# Side-chain replacements in a nanobody against a PRC-barrel protein

The target is a PRC-barrel domain-containing protein from Candidatus Bathyarchaeota.

Target sequence: MKVGKLNGMSVITSDAYTLGEVDGAHTDINTWNITHLDIDLTKEATAELGFKKPFLGALTVCLPISAVEKVGDVITLNRTLLELKNLKECNAE

Starting nanobody, numbered sequentially along the chain: QVQLQESGGGLVQTGGSLRLSCKASGRTSGIIVVAWSRQAPGKQREFVASIFFSGDTTYYSGSVKGRFTVSRDNAKETVYLQMNDLKPEDSAVYYCAALALDYGYRSYSDILYWGRGTQVTVSS

Computed backbone of the complex, before any changes:
């Protein structure tokens, strides 16, 4: 699959919440492996994870690839929403 | 639109079994996952189990793993929760929820639908 095809895909937690949509990926340039997906959170996920809603746009978090179970029409995770409470905002770089 | 109807709750003794059903109607072809949650009085709603329709992958909370089994019957558009070895701490209102994709132009719209809940009471 082209890496760019990930952008815009919905990301679904194991307990059936929509976390958000993919807005990019981080790669370790030494291994050329994707390490994280950049996820634009839904309003609901932003609130549930304890972030403040941004003034413009969506809050973007870095999701480690280890949380991904399957990539199909959507991305499904092997984590519940609560198990994702420690996610950090991504740098826009 | 998707409508969900839970059934199968009731009163059961400790160690007993119940099977809950979640019947879906309406535009069910977009459903990608069904999840069971439960809520006891004075407590937060907690995840119980889920089944993803692609590959029938299932997930369970630690408190129910090994005792509860989620499954589905596509022909009846129904998801089941088989609950065995029931304990008083399993007493709660059980809800099913379905996440459905609603494909729009250039993007997906995800909609979560909830049932009304069914009461499960496990007596000592």
């Amino acid at each position: 699959m082209k890496v760019g095809k990930l952008n815009g895909m919905s990301v679904i937690t194991s307990d059936a919440y929509t976390l958000g949509e993919v807005d990019g990926a981080h790669t370790d340039i030494n291994t050329w492996n994707i390490t994280h997906l950049d996820i634009d959170l839904t309003k609901e996920a932003t609130a549930e994870l304890g972030f403040k809603k941004p003034f413009l746009g969506a809050l973007t978090v870095c999701l480690p690839i280890s949380a991904v179970e399957k990539v199909g029409d959507v991305i499904t995770l092997n984590r519940t929403l609560l198990e994702l409470k420690n996610l950090k905002e991504c740098n826009a770089e | 639109q998707v409508q969900l109807q839970e059934s199968g709750g009731g009163l059961v003794q400790t160690g007993g079994s119940l099977r809950l059903s979640c019947k879906a109607s309406g535009r069910t072809s977009g459903i990608i996952v069904v999840a069971w949650s439960r809520q006891a009085p004075g407590k937060q709603r907690e995840f119980v189990a889920s089944i993803f329709f692609s590959g029938d992958t299932t997930y369970y909370s630690g408190s129910v793993k090994g005792r509860f089994t989620v499954s589905r019957d596509n022909a009846k558009e129904t998801v089941y929760l088989q609950m065995n070895d029931l304990k008083p701490e399993d007493s709660a209102v059980y809800y099913c929820a379905a996440l459905a994709l609603d494909y729009g132009y250039r993007s997906y719209s995800d909609i979560l639908y909830w049932g009304r809940g069914t009461q499960v009471t496990v007596s000592s």

Everything said here about structures and binding comes from computational prediction, not measurement.

Design 1. Against the starting nanobody, the D110L variant wins on predicted affinity. In CDR3, D110 hydrogen bonds to the target's S10 and T18, whereas leucine only grazes them and nearby I12. The binder's Y108 gains a hydrogen bond to the target's D73 backbone, while its I32 and L101 leave the target's V74. Perhaps shedding a charge beside greasy I12 is worth more than the lost bonds. We keep L110.

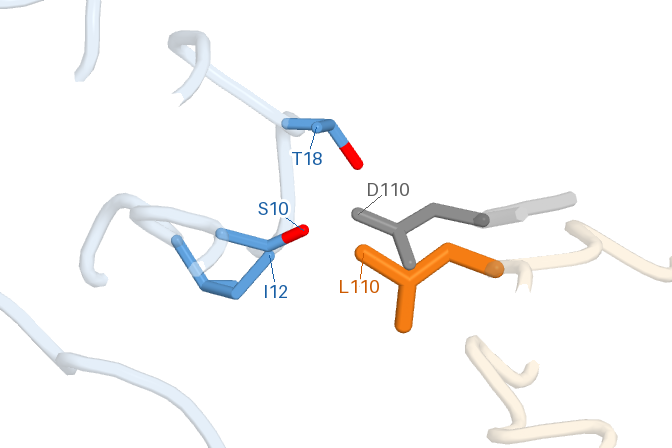
D110L beside the target's S10, I12 and T18, with the old side chain gray, the new one orange and target residues blue. Each close-up shows one of several predicted models, with close polar atoms joined by dashes; the description keeps to bonds found in a majority of the models.

Design 2. Y59S/Y103R/Y108F is predicted to be strongly unfavorable. Y59 in CDR2 normally rests against the target's S14 and N78. In CDR3, Y103 hydrogen bonds to the target's D73, and Y108 bonds to S10 and D73 while leaning on V74. The variant cannot be placed reliably, so we cannot tell which tyrosine is missed most.

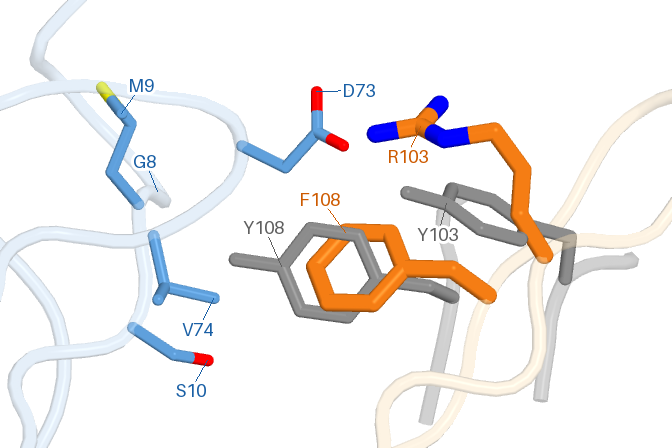
Y108F and Y103R, with the target's S10, D73 and V74.

Design 3. We look at F52H/L99F, and the predicted call is much reduced binding. F52 in CDR2 covers the target's I12, S14 and T76, and L99 in CDR3 also meets I12. No trustworthy complex emerges. A more polar ring at 52 or extra bulk at 99 could each disturb the fit around I12.

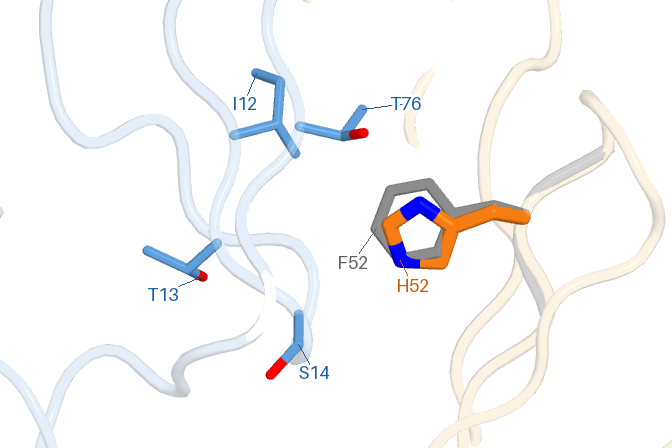
F52H laid onto the earlier design's pose, near the target's I12, S14 and T76.

Design 4. With V33I/Y59W, the modelled binder grips the target far worse. Both larger residues keep their partners: I33 in CDR1 meets the target's A16, and W59 meets S14 and N78. But the binder's F52 loses the target's I12, and its Y108 loses its packing against S10 and its bond to D73. Added bulk may be nudging the neighbors out of position.

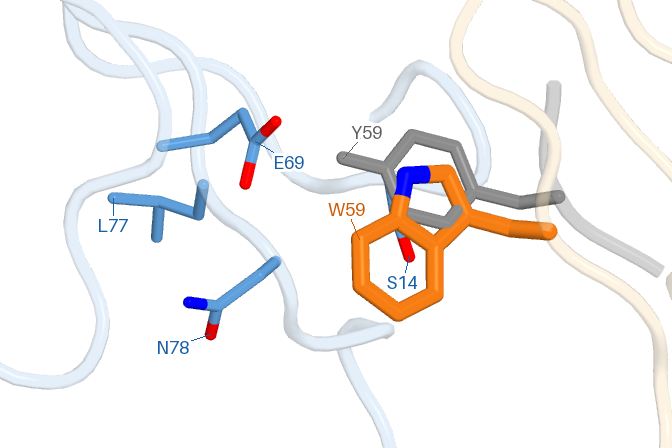
Y59W, with the target's S14, E69 and N78.

Design 5. Against the best design so far, still design 1, F52T/Y108S loses heavily on predicted affinity. The binding arrangement becomes uncertain. Small hydroxyl side chains probably cannot replace the rings that cover the target's I12 and V74, though the two losses cannot be separated.

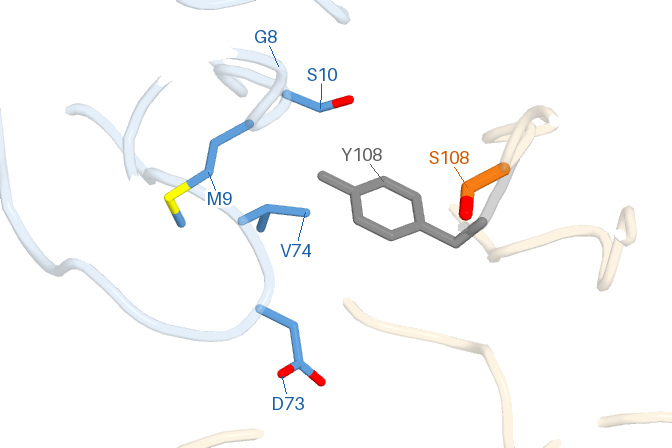
Y108S laid onto the earlier design's pose, near the target's S10, D73 and V74.

Design 6. S50A/Y108P comes out as very unfavorable in the prediction. Alanine lacks the hydroxyl with which S50, in CDR2, can bond to the target's S14 backbone. Proline removes the tyrosine ring and constrains CDR3. Either could matter, and there is no dependable structure to consult.

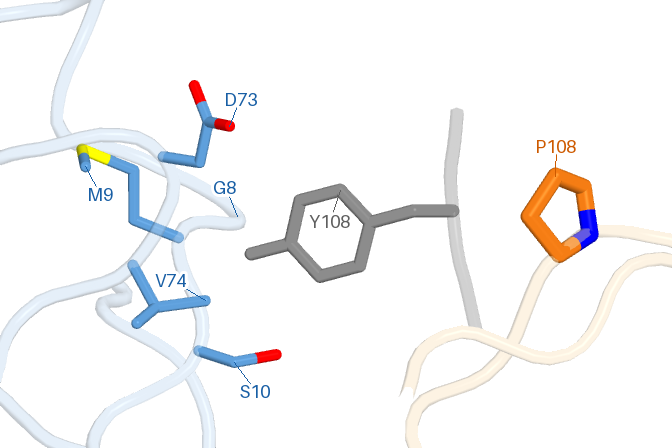
Y108P laid onto the earlier design's pose, near the target's S10, D73 and V74.

Design 7. For G55D, the predicted call is essentially unchanged binding. Glycine at this CDR2 position has no lasting contact, and aspartate only brushes the target's K70. The charges are complementary but form no salt bridge here, and the binder's Y108 loses its bond to the target's D73 backbone. We stay with design 1.

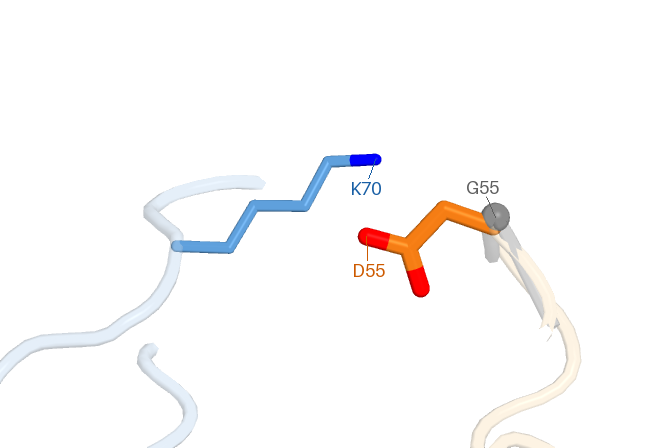
G55D and the target's K70.

Design 8. With F52V/Y108L, we expect a far weaker grip. The model cannot settle on a placement. Both replacements are hydrophobic, which suggests that greasiness alone is not enough: F52's broad ring against the target's I12 and T76, or Y108's hydrogen bonding, may also be needed.

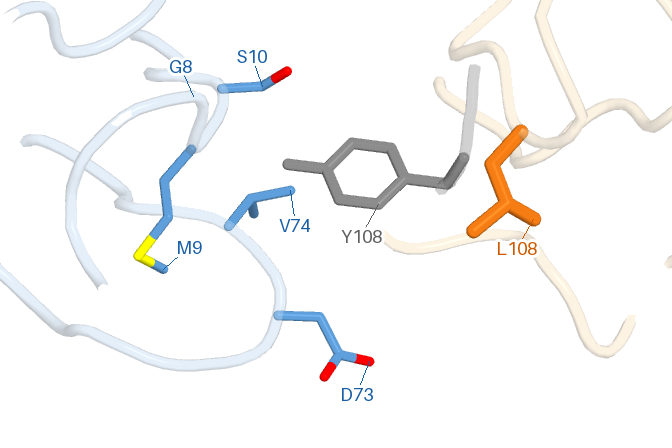
Y108L laid onto the earlier design's pose, near the target's S10, D73 and V74.

Design 9. The Y108E variant loses to the best design so far on predicted affinity. Glutamate keeps none of the tyrosine's contacts with the target's S10, D73 and V74. The binder's Y103 also lets go of D73, although its I32 regains V74. This single replacement shows Y108 contributing in this version of CDR3, and an acid is plausibly unwelcome near the target's acidic D73.

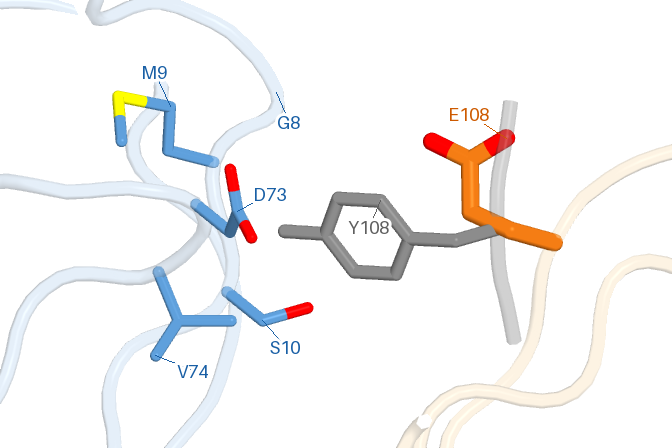
Y108E, with the target's S10, D73 and V74.

Design 10. F52L/S54R/Y103Q is computed to be highly unfavorable. It alters the binder's contacts with the target's I12, K70 and D73 all at once, and yields no credible complex. One suspect is R54 in CDR2, which brings a positive charge to where serine hydrogen bonds with the positive K70.

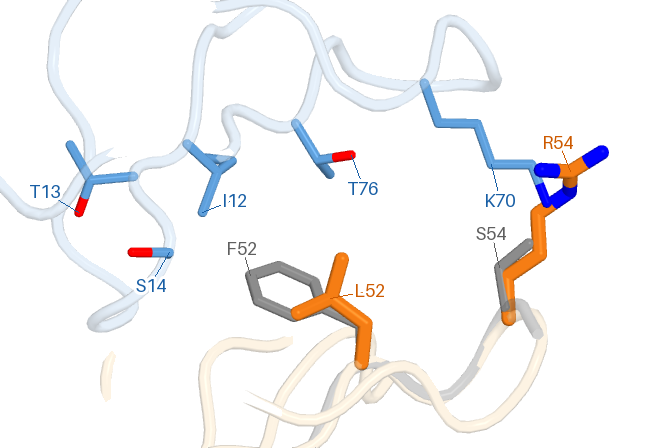
S54R and F52L laid onto the earlier design's pose, near the target's I12, S14, K70 and T76.

Design 11. We try S50N/S54T, and the prediction is sharply reduced binding. The original serines bond to the target's S14 backbone and K70. Both replacements can still make hydrogen bonds, yet the docking becomes unreliable. At least one of these sites seems sensitive to size and shape as well as polarity.

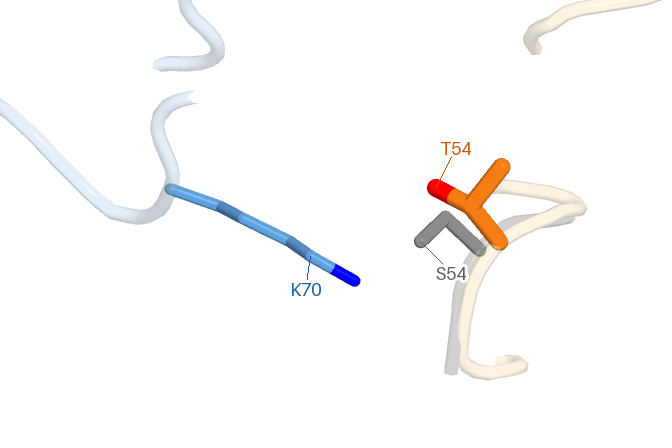
S54T laid onto the earlier design's pose, near the target's K70.

Design 12. With L99N/G104I/S109E, all in CDR3, the binder is predicted to grip the target better. Where leucine meets the target's I12, asparagine lies against A16 and hydrogen bonds to its backbone and to T18. Positions 104 and 109 make no lasting contact before or after. The binder's I32 and L110 now settle against I12, and I32 also meets V74, while its Y103 loses the bond to D73 and its Y108 loses those to S10. N99 offers the most visible explanation, but the others may reshape the loop. We carry all three forward.

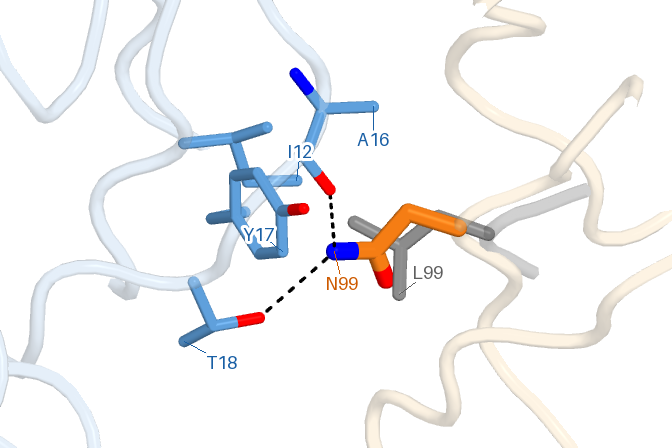
L99N, with the target's I12, A16 and T18.

Design 13. Against the best design so far, now design 12, N99D loses badly on predicted affinity. Aspartate only skims the target's I12, A16, Y17 and T18, with the hydrogen bonds gone, and the binder's I32 leaves V74. The side chain is almost the same size, so the likely trouble is exchanging an amide that can donate hydrogen bonds for a charged group that cannot.

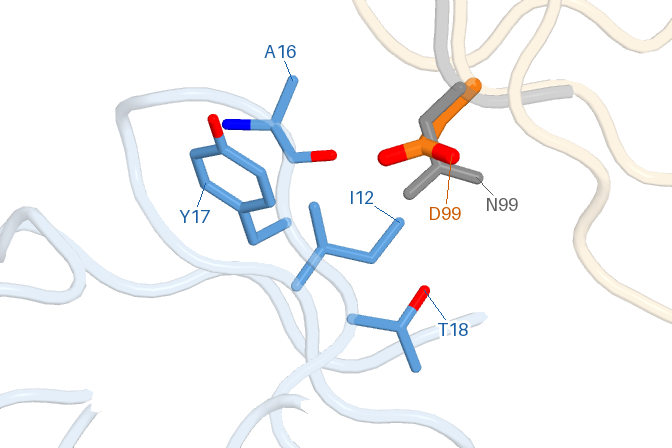
N99D, with the target's A16, Y17 and T18.

Design 14. S29F/T57I/N99A is strongly unfavorable by prediction. S29 in CDR1 has no stable contact, T57 in CDR2 only grazes the target's E69, and alanine removes the amide facing A16 and T18. Losing that amide would fit design 13, but with three replacements and no reliable structure, the cause stays open.

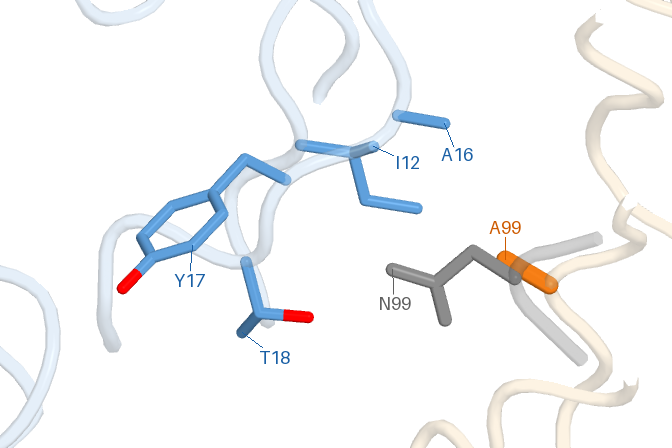
N99A, with the target's A16 and T18.

Design 15. Looking at D102I, we find no appreciable change in predicted binding. Neither side chain at this CDR3 position holds onto the target, which may explain why such different chemistry is tolerated. The binder's framework residue W114 picks up the target's Y17 without a clear benefit. We keep D102.

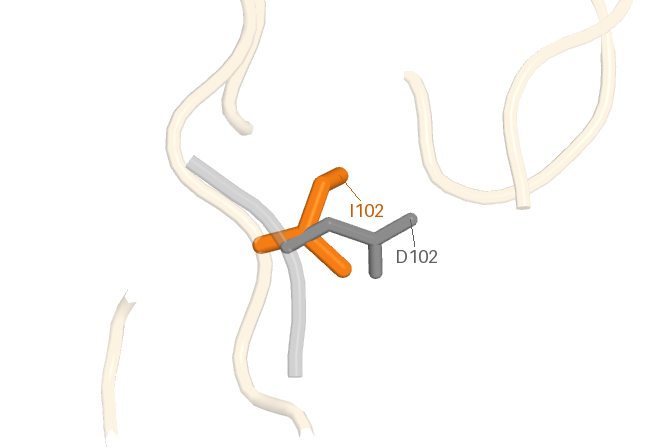
D102I, with no target residue close enough to be drawn.

Design 16. With S50D/G55S, the computed grip is far worse. Position 55 starts without a contact, while S50 bonds to the target's S14 backbone. Aspartate there would sit near the target's D15, so repulsion is possible, but the complex is too uncertain to confirm it.

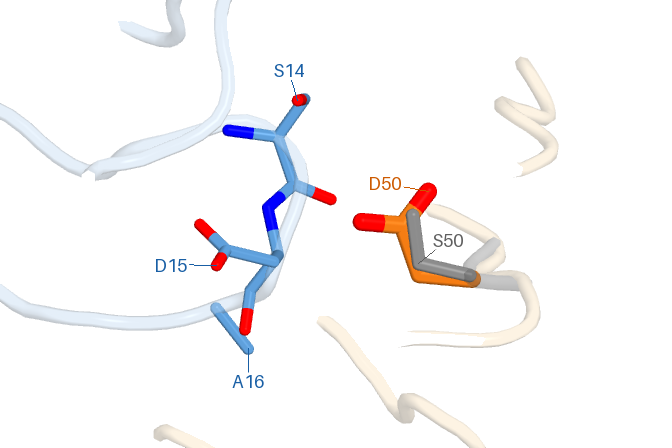
S50D laid onto the earlier design's pose, near the target's S14, D15 and A16.

Design 17. V33L/G55S falls far behind the best design so far on predicted affinity. L33 reaches the target's S14 as well as A16, and S55 just brushes K70. The binder's N99 and L112 gain contacts with the target's I12 and A16, respectively, but its F52 loses I12 and its S54 loses the K70 bond. As in design 4, a larger residue at 33 accompanies F52 leaving I12, which suggests crowding, though neither design isolates it.

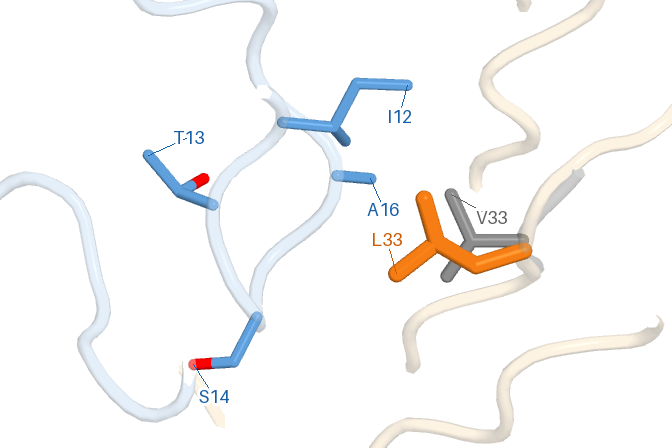
V33L, with the target's I12, S14 and A16.

Design 18. F52L/Y59R/L110I is modelled as very unfavorable. L52 meets the target's E69 instead of I12, S14 and T76. R59 gives up the tyrosine's S14 contact and E69 bond for a bond to the N78 backbone and a salt bridge with E83. I110 keeps I12 and adds V74. The binder's N99, L112 and W114 gain contacts too, but its I32 loses the target's I12 and its S54 loses K70. Apparently the new contacts cannot make up for unseating CDR2.

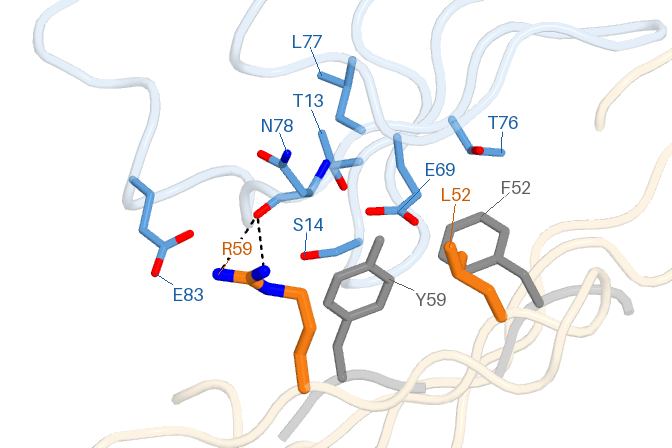
Y59R and F52L, with the target's S14, E69, T76, N78 and E83.

Design 19. We look at G55D/L101R, and the predicted call is enhanced binding. Neither original residue has a lasting contact in design 12. Now D55 forms a salt bridge with the target's K70, R101 in CDR3 hydrogen bonds to the D73 backbone, and the binder's W114 rests on the target's Y17. G55D alone makes no difference in design 7, so the gain may come from arginine, from the pair, or from the altered CDR3 they now accompany. We keep both.

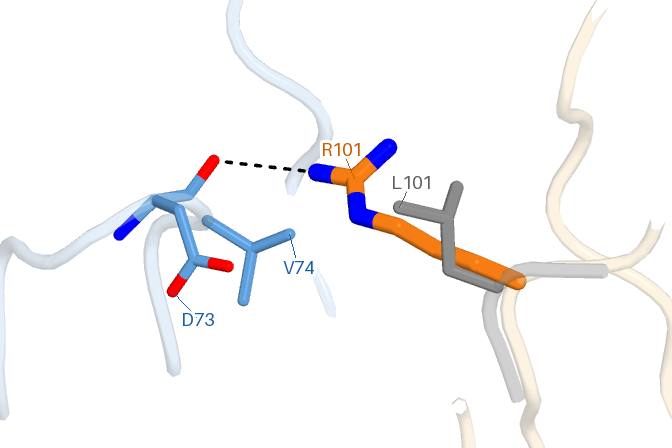
L101R, with the target's D73 and V74.

Design 19 is the best overall, carrying G55D/L99N/L101R/G104I/S109E/D110L. Its interface is confidently modelled, and its predicted binding is far better than the starting nanobody's.

Final sequence: QVQLQESGGGLVQTGGSLRLSCKASGRTSGIIVVAWSRQAPGKQREFVASIFFSDDTTYYSGSVKGRFTVSRDNAKETVYLQMNDLKPEDSAVYYCAANARDYIYRSYELILYWGRGTQVTVSS

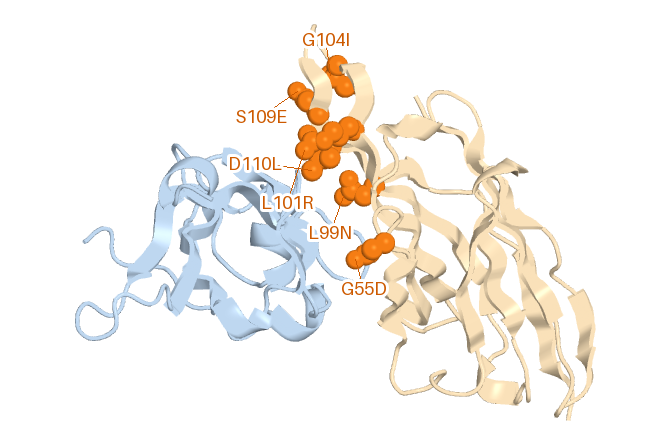
The whole final complex, with the target pale blue, the binder pale orange and side chains that differ from the start as orange spheres.

So what does this target want? The predictions favor nonpolar cover around its I12, supplied by the binder's F52 and L110. They also favor keeping the binder's I32 against the target's V74, V33 against A16, F47 against D15 and T80, and L112 and W114 against Y17.

Among these contacts, the predictions favor well-matched polar groups on the binder: small serines at 50 and 54 for the target's S14 backbone and K70, tyrosine at 59 for S14, E69 and N78, and a neutral amide at 99 for A16 and T18. An acid at 55 facing K70 and an arginine at 101 reaching the D73 backbone are favored as a pair. The binder's Y108 matters in the earlier CDR3, but has no steady contact in the final model.

The clearest things to avoid, by these predictions, are acids at the binder's positions 99, 108 and 110. Enlarging V33 or replacing S50, F52, S54 or Y59 also looks risky, although that evidence comes entirely from combined replacements.